All residue numbers run sequentially along each chain. The target, the DUF3793 family protein from Atopobiaceae, has the sequence: MSGNDALEVRRTFGVLEGCDEAESELCREFAETLVRRASAVICGAKPVALYSWCVRDAREMWPESVLEAKLGELFEVYRAALRDHGLEIEPLHFSRSRVMTMAYRPRLVEDVLSDPRNRAFLARSGYCVDGAEGLVRSMRLRLLAFYQTREKDACTCSKAAAHGFPASSEQGFPHEMGLLFGYPLEDVRGFISGGKATCRGAWISYGDVAKSRRRFEALSRIERECRGRYRAGATLGALLESA

The starting binder, a nanobody, has the sequence: EVQLQASGGGLVQAGGSLRLSCAASGRTDDSDTYAWFRQAPGKEREFVTAINLLIGATSYTDSVKGRFTISRDNAKNTVYLEMNSLKPEDTAVYYCATSEGDFGLLGFDENGDIYWGQGTQVTVSS

Computed backbone of the complex, before any changes:
């Protein structure tokens, strides 16, 4: 991690002094994971990334409830910093030292909604289509319900249903989020309906092979470039400014 | 680095069954999608099946649908391929692979950040 990122990590906890090694490592892991898992969102090529962060080193230093509280504080500090660059970050679910995380650019989510075909598809599927905030909120609710169902299935004594989340249906993952991952509507529909795939890359295509392969290669190039700059010493801030 | 070990290959008669295992070790925390690929002699490596561990969704190439099942046990870090009703056309070296990926469509970009295991030979005699 470069010297500029180390300074940003210390500022993440709001105090340059007093930040111990475990807290510094947590911040380093956060930034590295965000770049690795959400590089296309950071670089402005995709509206949304959804990923799981498994905390590695700090999970042995604290009880799980303390770790969860420290992660909450960390996300609040980083959220404020990232908003100055048009990036939102949300922890969705914490369990077993693993944080399900959504990183997104509201402006690019608005672009998804600007296509009336996308808007009609999402509306028919029961999502709020009034704007990026409403869409993300309705997607978040479905994601929370999905992860609560998975936690309930892993533990028969789960309390997730008692917290007011819907538990009356077995909801699978909301694959309509493929539009938010930047996938063409045709491919999202094809996957949901179980159509015949035409090729595979960063996602499964159900359309024209040559066009799809060009899209896969363009995305892959952007991700490799972004990650490469970070490994060569660019700060997270620098990556966000050059997007 | 993540390390993958595929095992369970062998010789079986047509109509028989095999179970392949893919054990993952090392830095597995970011390996969300696992896949099986196969390569028959003189052919290009082809996709067989994938599973996304964070969303539980699976995908199969058409020629194996209904015969092959990809799964993961609760112990984590091991992915299985149950192969039933095997045909001579299924003869190949089978490779497991993993990558970091977005949720949704079960993509698996061979040109992306992919970690490959060593192959295991499956031979189906008529």
């Amino acid at each position: 991690m470069s010297g500029n990122d180390a300074l940003e990590v210390r500022r993440t906890f709001g105090v340059l002094e007093g930040c111990d090694e475990a807290e510094s490592e947590l911040c380093r892991e956060f930034a590295e994971t965000l770049v690795r898992r959400a590089s296309a969102v950071i670089c402005g090529a995709k509206p949304v990334a959804l990923y799981s962060w498994c905390v590695r080193d700090a999970r042995e230093m604290w009880p799980e409830s303390v770790l969860e509280a420290k992660l909450g504080e960390l996300f609040e500090v980083y959220r404020a910093a990232l908003r100055d660059h048009g990036l939102e970050i949300e922890p969705l679910h914490f369990s077993r030292s693993r944080v399900m995380t959504m990183a997104y650019r509201p402006r690019l989510v608005e672009d998804v909604l600007s296509d009336p075909r996308n808007r009609a598809f999402l509306a028919r599927s029961g999502y709020c289509v009034d704007g990026a905030e409403g869409l993300v909120r309705s997607m978040r609710l479905r994601l929370l319900a999905f992860y609560q169902t998975r936690e309930k299935d892993a533990c028969t004594c789960s309390k997730a249903a008692a917290h007011g989340f819907p538990a009356s249906s077995e909801q699978g993952f909301p694959h309509e989020m493929g539009l938010l991952f930047g996938y063409p509507l045709e491919d999202v529909r094809g996957f949901i309906s179980g159509g015949k795939a035409t090729c595979r890359g960063a996602w499964i295509s159900y359309g024209d092979v040559a066009k799809s392969r060009r899209r896969f290669e363009a995305l892959s190039r952007i991700e490799r470039e972004c990650r490469g700059r970070y490994r060569a010493g660019a700060t997270l801030g620098a990556l966000l400014e050059s997007a | 680095e993540v390390q993958l070990q595929a095992s369970g290959g062998g010789l079986v008669q047509a109509g028989g069954s095999l179970r392949l295992s893919c054990a993952a070790s090392g830095r597995t925390d970011d390996s969300d999608t696992y896949a099986w690929f196969r390569q028959a002699p003189g052919k290009e490596r082809e996709f067989v099946t994938a599973i996304n561990l964070l969303i539980g969704a699976t995908s199969y190439t058409d020629s194996v649908k209904g015969r092959f099942t990809i799964s993961r046990d609760n112990a984590k870090n091991t992915v299985y391929l149950e192969m039933n009703s095997l045909k001579p056309e299924d003869t190949a070296v089978y490779y497991c692979a993993t990558s970091e990926g977005d949720f949704g469509l079960l993509g698996f970009d061979e040109n992306g950040d992919i970690y490959w295991g060593q192959g295991t030979q499956v031979t189906v005699s008529s």

The target site poses two chemical problems side by side. One part is strongly basic, with R36, R37 and R56 clustered together and R227 further off. The other is a greasy surface built from L50, F173, F181, Y183, V188 and F191, bordered by a loop, G201 to I204, that offers backbone hydrogen bonds. A binder must therefore bring acidic groups to the arginines and well-fitted nonpolar or aromatic groups to the rest.

The starting nanobody addressed the basic part with D29, D30 and D32 in CDR1, which formed salt bridges with the target's R36, R37 and R56. L54 and I55 in CDR2 and F103, L105 and L106 in CDR3 covered nonpolar surface, while F108 and D109 paired backbone to backbone with the target's G201. The structures and outcomes reported here are all computed, not measured, and real binding may differ.

## Trial 1: G104Y/L106M

Both swaps lay in CDR3. In the starting design, G104 made a backbone hydrogen bond to the target's H175, and L106 rested against F191.

Following G104Y/L106M, the complex with the target was predicted to be equally stable, and the starting design remained the current lead. Y104 lay against A202 and hydrogen-bonded to E223, while M106 kept F191 and added I204. D102 also gained a salt bridge with R227, but D109 lost its backbone pairing with G201. The new polar and nonpolar contacts were perhaps offset by that loss.

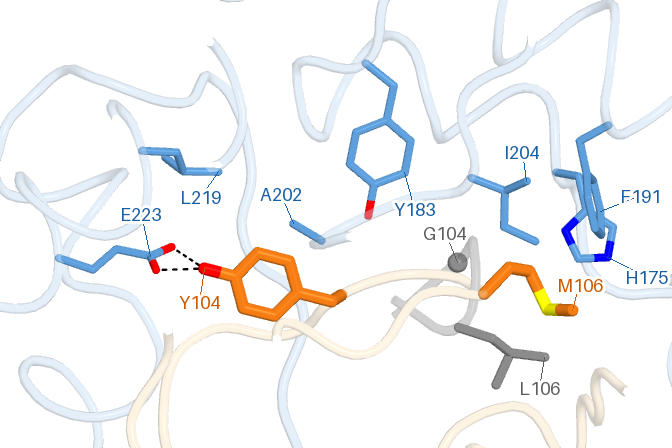
Close-up of G104Y/L106M, with the old side chains in gray, the new ones in orange and target residues including H175, F191, A202 and E223 in blue. In every panel, a dashed line is a polar contact in that particular model; the text follows the consensus of the predictions, so the two can differ.

## Trial 2: F103V

F103, in CDR3, sat among the target's L50, Y51, F173 and F181. The swap replaced its aromatic ring with a small branched side chain.

For the F103V variant, predicted affinity for the target relative to the current lead stayed level, and the lead was unchanged. V103 still touched L50 and F181 and made a backbone hydrogen bond to Y183, but it no longer reached Y51 or F173. The extra hydrogen bond may have made up for the smaller nonpolar contact.

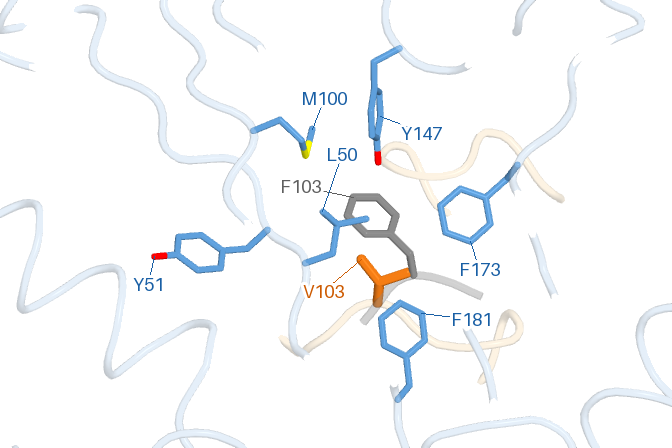
Close-up of F103V beside target residues L50, Y51, F173 and F181.

## Trial 3: A57P/D102G/G104S

This trial combined one CDR2 swap with two in CDR3. A57 only grazed H175, D102 formed a salt bridge with K46, and G104 made its backbone hydrogen bond to H175.

It was A57P/D102G/G104S whose consequences for binding were modelled here: predicted binding held, and the lead stayed as it was. P57 and G102 had no steady contact with the target, so the salt bridge to K46 was gone. The side chain of S104 hydrogen-bonded to the backbone of A202. The binder also shifted its pose, with L105 exchanging F191 for F181 and L106 reaching Y183. These rearranged contacts may have compensated for the lost charge pair, but the trial cannot separate the three swaps.

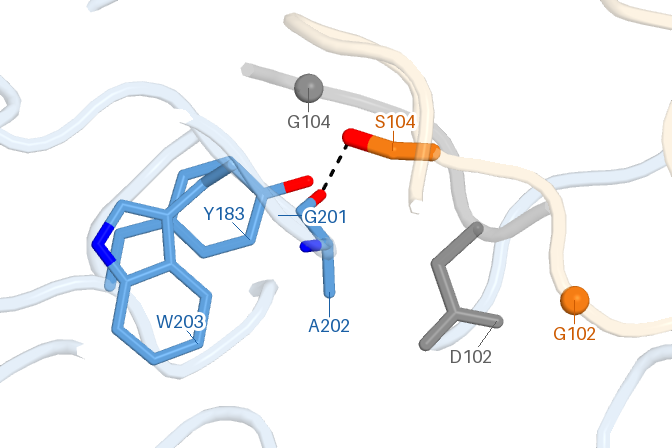
Close-up of D102G and G104S, with target residues Y183, G201, A202 and W203.

## Trial 4: I55V

I55, in CDR2, rested against the target's F173. The swap to valine kept the side chain branched and nonpolar but made it slightly smaller.

Affinity annotation (I55V): no predicted departure from the current lead, which was retained. V55 kept the contact with F173. The likely reason is simply that the two side chains are so similar.

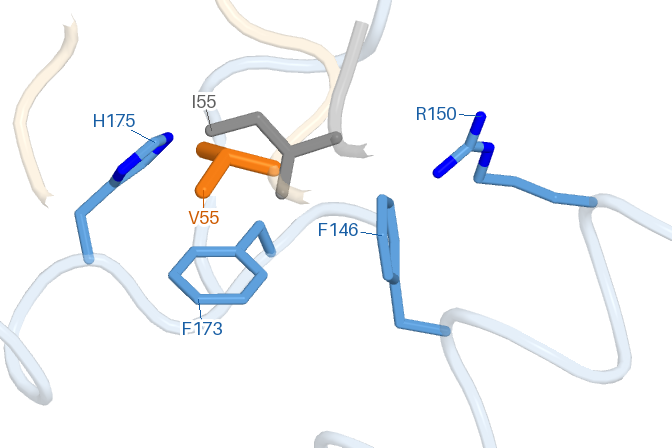
Close-up of I55V beside target residues F146, R150, F173 and H175.

## Trial 5: L105P/G107R/F108P

All three swaps fell in CDR3. L105 filled a nonpolar area formed by Y183, D187, V188, F191 and W203. G107 lightly brushed the loop from G201 to I204, and F108 paired backbone to backbone with G201.

Following L105P/G107R/F108P, the complex with the target was predicted to be less stable, and the swaps were dropped. P105 kept only W203, and P108 had no steady contact. R107 did gain a salt bridge with E223 and a contact with A202, but L106 lost F191 and D109 lost its pairing with G201. The new charge pair probably could not repay so much lost nonpolar and backbone contact, though no single swap can be blamed.

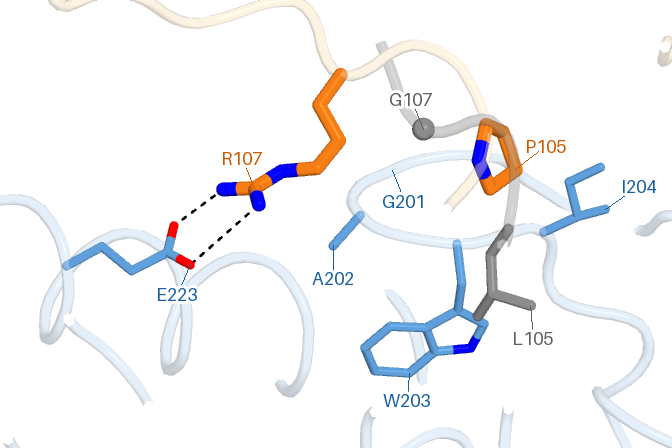
Close-up of L105P and G107R, with target residues G201, A202, W203, I204 and E223.

## Trial 6: F103Y/L105Y

Here two CDR3 residues became tyrosine. F103 still sat among L50, Y51, F173 and F181, and L105 still covered Y183, D187, V188, F191 and W203.

For the F103Y/L105Y variant, predicted affinity for the target relative to the current lead rose, and both tyrosines were carried forward. Y105 lay against H175, G178, Y183 and F191, and its side chain hydrogen-bonded to the backbone of H175 and G178. Y103 gave up its earlier nonpolar contacts and made a backbone hydrogen bond to Y183. Tyrosine can combine aromatic contact with hydrogen bonding, which may explain the gain at 105, but the two swaps were not tested apart.

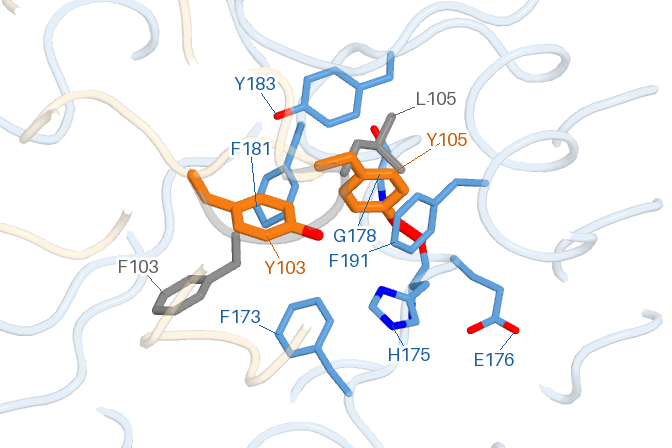
Close-up of F103Y and L105Y, with target residues including H175, G178, Y183 and F191.

## Trial 7: I55F

With Y103 and Y105 now in the lead, position 55 was tried again. I55 still touched F173, and the swap put a larger, aromatic side chain there.

It was I55F whose consequences for binding were modelled here: predicted binding worsened, and I55 was kept. F55 held on to F173 and also reached F181. The listed contacts therefore do not explain the decline; a poor fit for the bulkier ring is possible but was not shown.

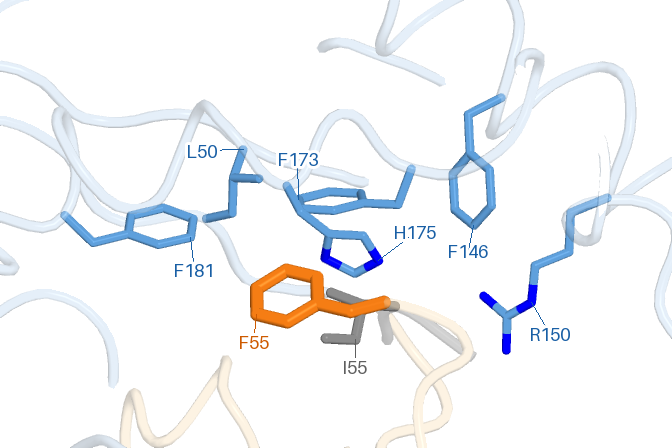
Close-up of I55F beside target residues L50, F173 and F181.

## Trial 8: G56W/D109I

G56, in CDR2, barely met R150. D109, in CDR3, paired backbone to backbone with G201 and touched A202, but its negative charge also lay close to the target's E223.

Affinity annotation (G56W/D109I): no predicted departure from the current lead, so neither swap was kept. W56 covered F146 and R150. I109 removed the like-charge clash with E223 but lost the backbone pairing, and E100 lost a salt bridge with R36. Gains and losses seem to have roughly cancelled.

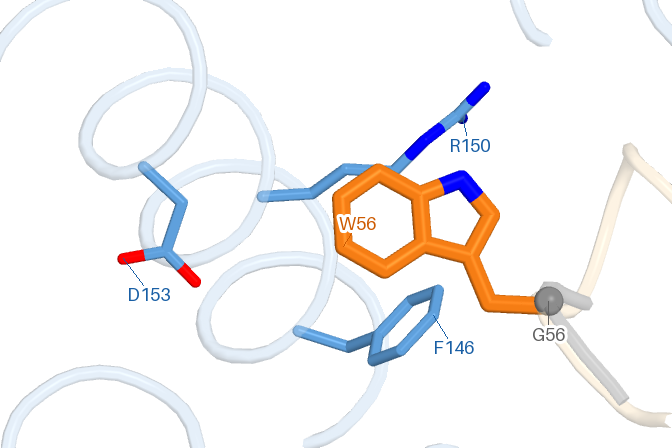
Close-up of G56W beside target residues F146, R150 and D153.

## Trial 9: L53E

L53, in CDR2, made a backbone hydrogen bond to R150, and the swap placed an acidic side chain next to that arginine.

Following L53E, the complex with the target was predicted to be equally stable, and L53 was kept. E53 preserved the backbone hydrogen bond and added a salt bridge with R150. D32 gained hydrogen bonds to S52, while D29 lost its contact with C54. The cost of stripping water from two charged groups may have offset the new salt bridge.

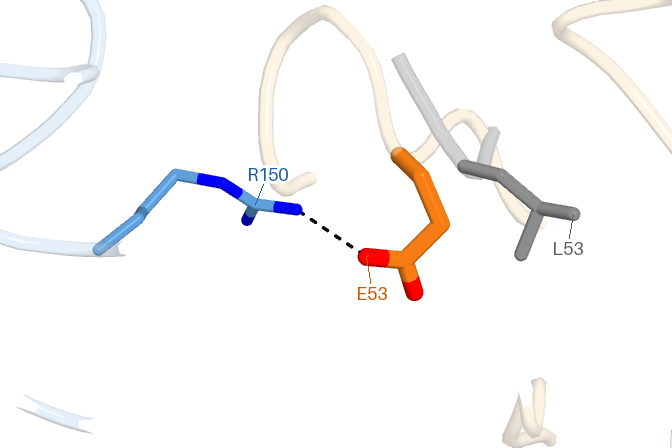
Close-up of L53E beside target residue R150.

## Trial 10: L106G

L106, in CDR3, rested against F191, a residue that the neighbouring Y105 also touched. The swap removed the side chain entirely.

For the L106G variant, predicted affinity for the target relative to the current lead rose, and G106 was carried forward. G106 itself had only faint contact with R200 and I204. Y105 gained V188 and lost G178, D30 gained a backbone hydrogen bond to R37, and the side chain of D32 hydrogen-bonded to the backbone of S52. Glycine's small size and flexibility may have let the loop settle better.

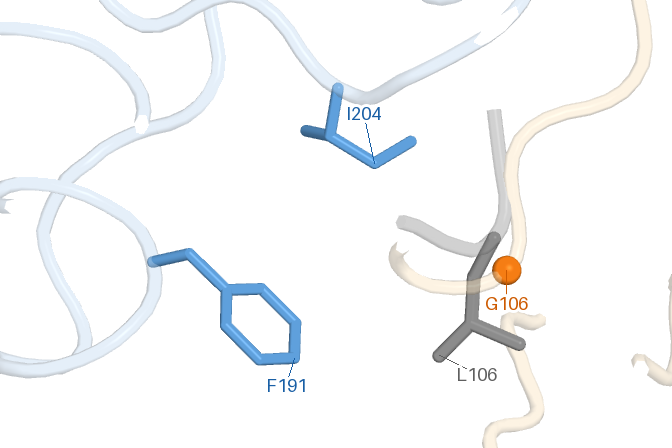
Close-up of L106G beside target residues F191 and I204.

## Trial 11: T28N/G106A

T28, in CDR1, had no steady contact with the target, and G106 had only its faint ones. The second swap restored a single methyl group at 106.

It was T28N/G106A whose consequences for binding were modelled here: predicted binding held, and the lead was unchanged. N28 came just within reach of R36 and R56, and A106 just met I204. Both changes were small and lay at the margin of the interface, which fits the level result.

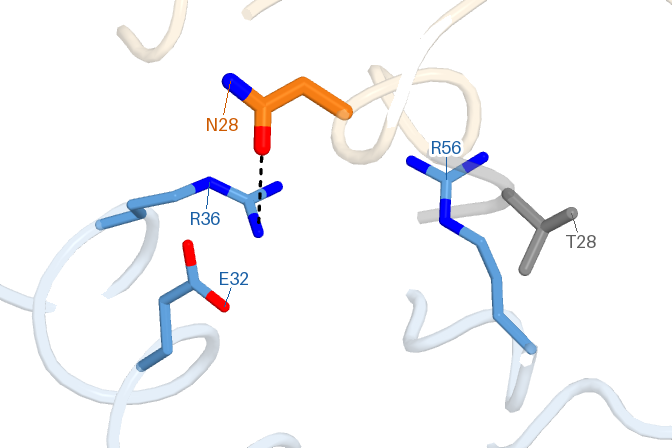
Close-up of T28N beside target residues E32, R36 and R56.

## Trial 12: D30W/F108S

D30, in CDR1, made a backbone hydrogen bond to R37 and placed a negative charge in the arginine-rich area. F108, in CDR3, paired backbone to backbone with G201.

Affinity annotation (D30W/F108S): a predicted decline from the current lead, and both swaps were dropped. W30 lay against E32 and R36, S108 hardly met G201, and the pose shifted. D32 lost its hydrogen bond to S52, and Y105 lost V188. Replacing an acidic residue with a neutral one near several arginines is a likely drawback, although F108S may have contributed as much.

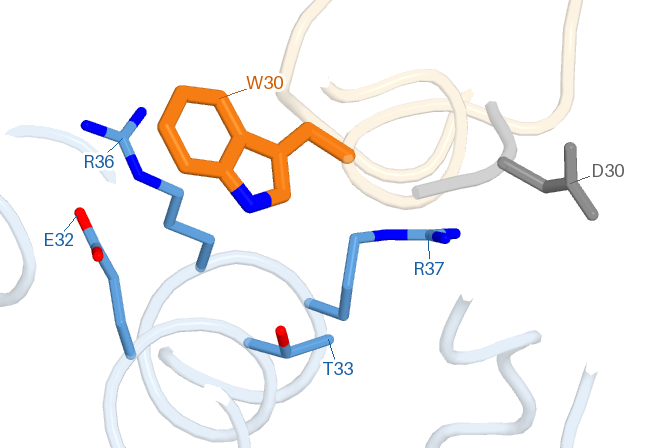
Close-up of D30W beside target residues E32, T33, R36 and R37.

## Trial 13: G104L

In the current lead, G104 made a backbone hydrogen bond to Y183 and paired backbone to backbone with A202. The swap gave it a nonpolar side chain.

Following G104L, the complex with the target was predicted to be less stable, and G104 was kept. L104 reached F181, but both backbone interactions were gone. Y105 regained G178 and met F173, yet lost V188 and I204. The new nonpolar contact probably did not cover the loss of backbone bonding.

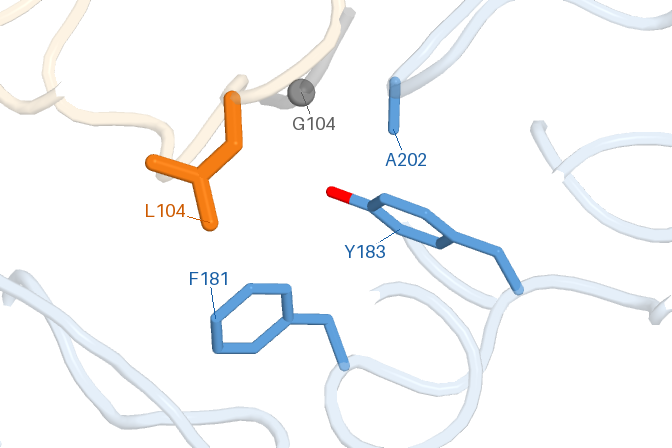
Close-up of G104L beside target residues F181, Y183 and A202.

## Trial 14: I55F/G56P/G104L

This trial changed two neighbours in CDR2 and one residue in CDR3. I55 touched F173, G56 skimmed R150 and F165, and G104 had its backbone bonds to Y183 and A202.

For the I55F/G56P/G104L variant, predicted affinity for the target relative to the current lead rose, and all three swaps were carried forward. F55 met L50, F173 and F181; P56 met F146 and F173; and L104 reached F173, M177, F181 and Y183 while keeping its backbone pairing with A202. Together they probably covered the greasy surface more fully. F55 and L104 had each fared worse alone, F55 in an earlier lead, and P56 was never tried by itself, so the credit belongs to the combination.

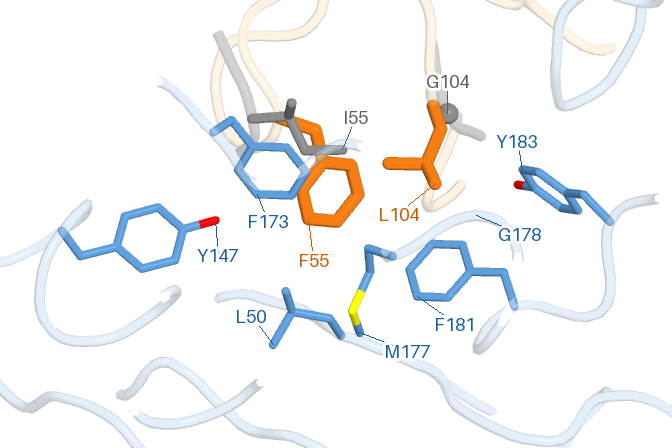
Close-up of I55F and G104L, with target residues including L50, F173, M177, F181 and Y183.

## The final design

The last variant was the overall best, predicted to bind far better than the starting design. It carried I55F, G56P, F103Y, G104L, L105Y and L106G.

Its sequence is: EVQLQASGGGLVQAGGSLRLSCAASGRTDDSDTYAWFRQAPGKEREFVTAINLLFPATSYTDSVKGRFTISRDNAKNTVYLEMNSLKPEDTAVYYCATSEGDYLYGGFDENGDIYWGQGTQVTVSS

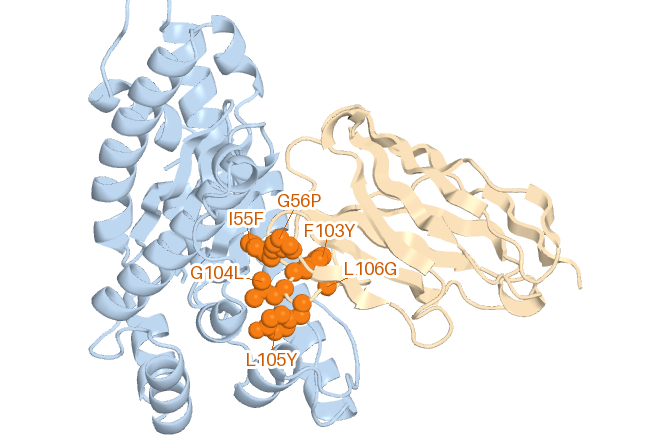
The whole final complex, with the target in pale blue, the binder in pale orange and the side chains that differ from the start shown as orange spheres.

## What this target wants from a binder

The predictions favored acidic residues facing the arginines. In the final model D30 bridged R36 and R56, D32 bridged R37, E100 bridged R36 and D113 bridged R227. The one trial that removed D30 fared worse, though F108S came with it. Added charge pairs were no guarantee: L53E gained one without improving the prediction.

Around F173, F181 and Y183, the predictions favored nonpolar side chains at 55, 56 and 104 that fit together. Phenylalanine at 55 or leucine at 104 looked unfavorable alone, but both belonged to the best combination. At 105, tyrosine suited the mixed surface around H175, Y183 and F191, although it arrived together with Y103. At 106, small was better than large: glycine improved on leucine, and alanine, tested with T28N, did about as well as glycine.

Backbone pairing with the target's G201 and A202 also seems worth protecting. Both trials that changed F108 lost its pairing with G201 and fared worse, though other swaps came with them. Losing D109's pairing alongside other changes was sometimes tolerated. The main things to avoid are a bulky side chain added without a matching neighbour, and a new contact bought by giving up several established ones.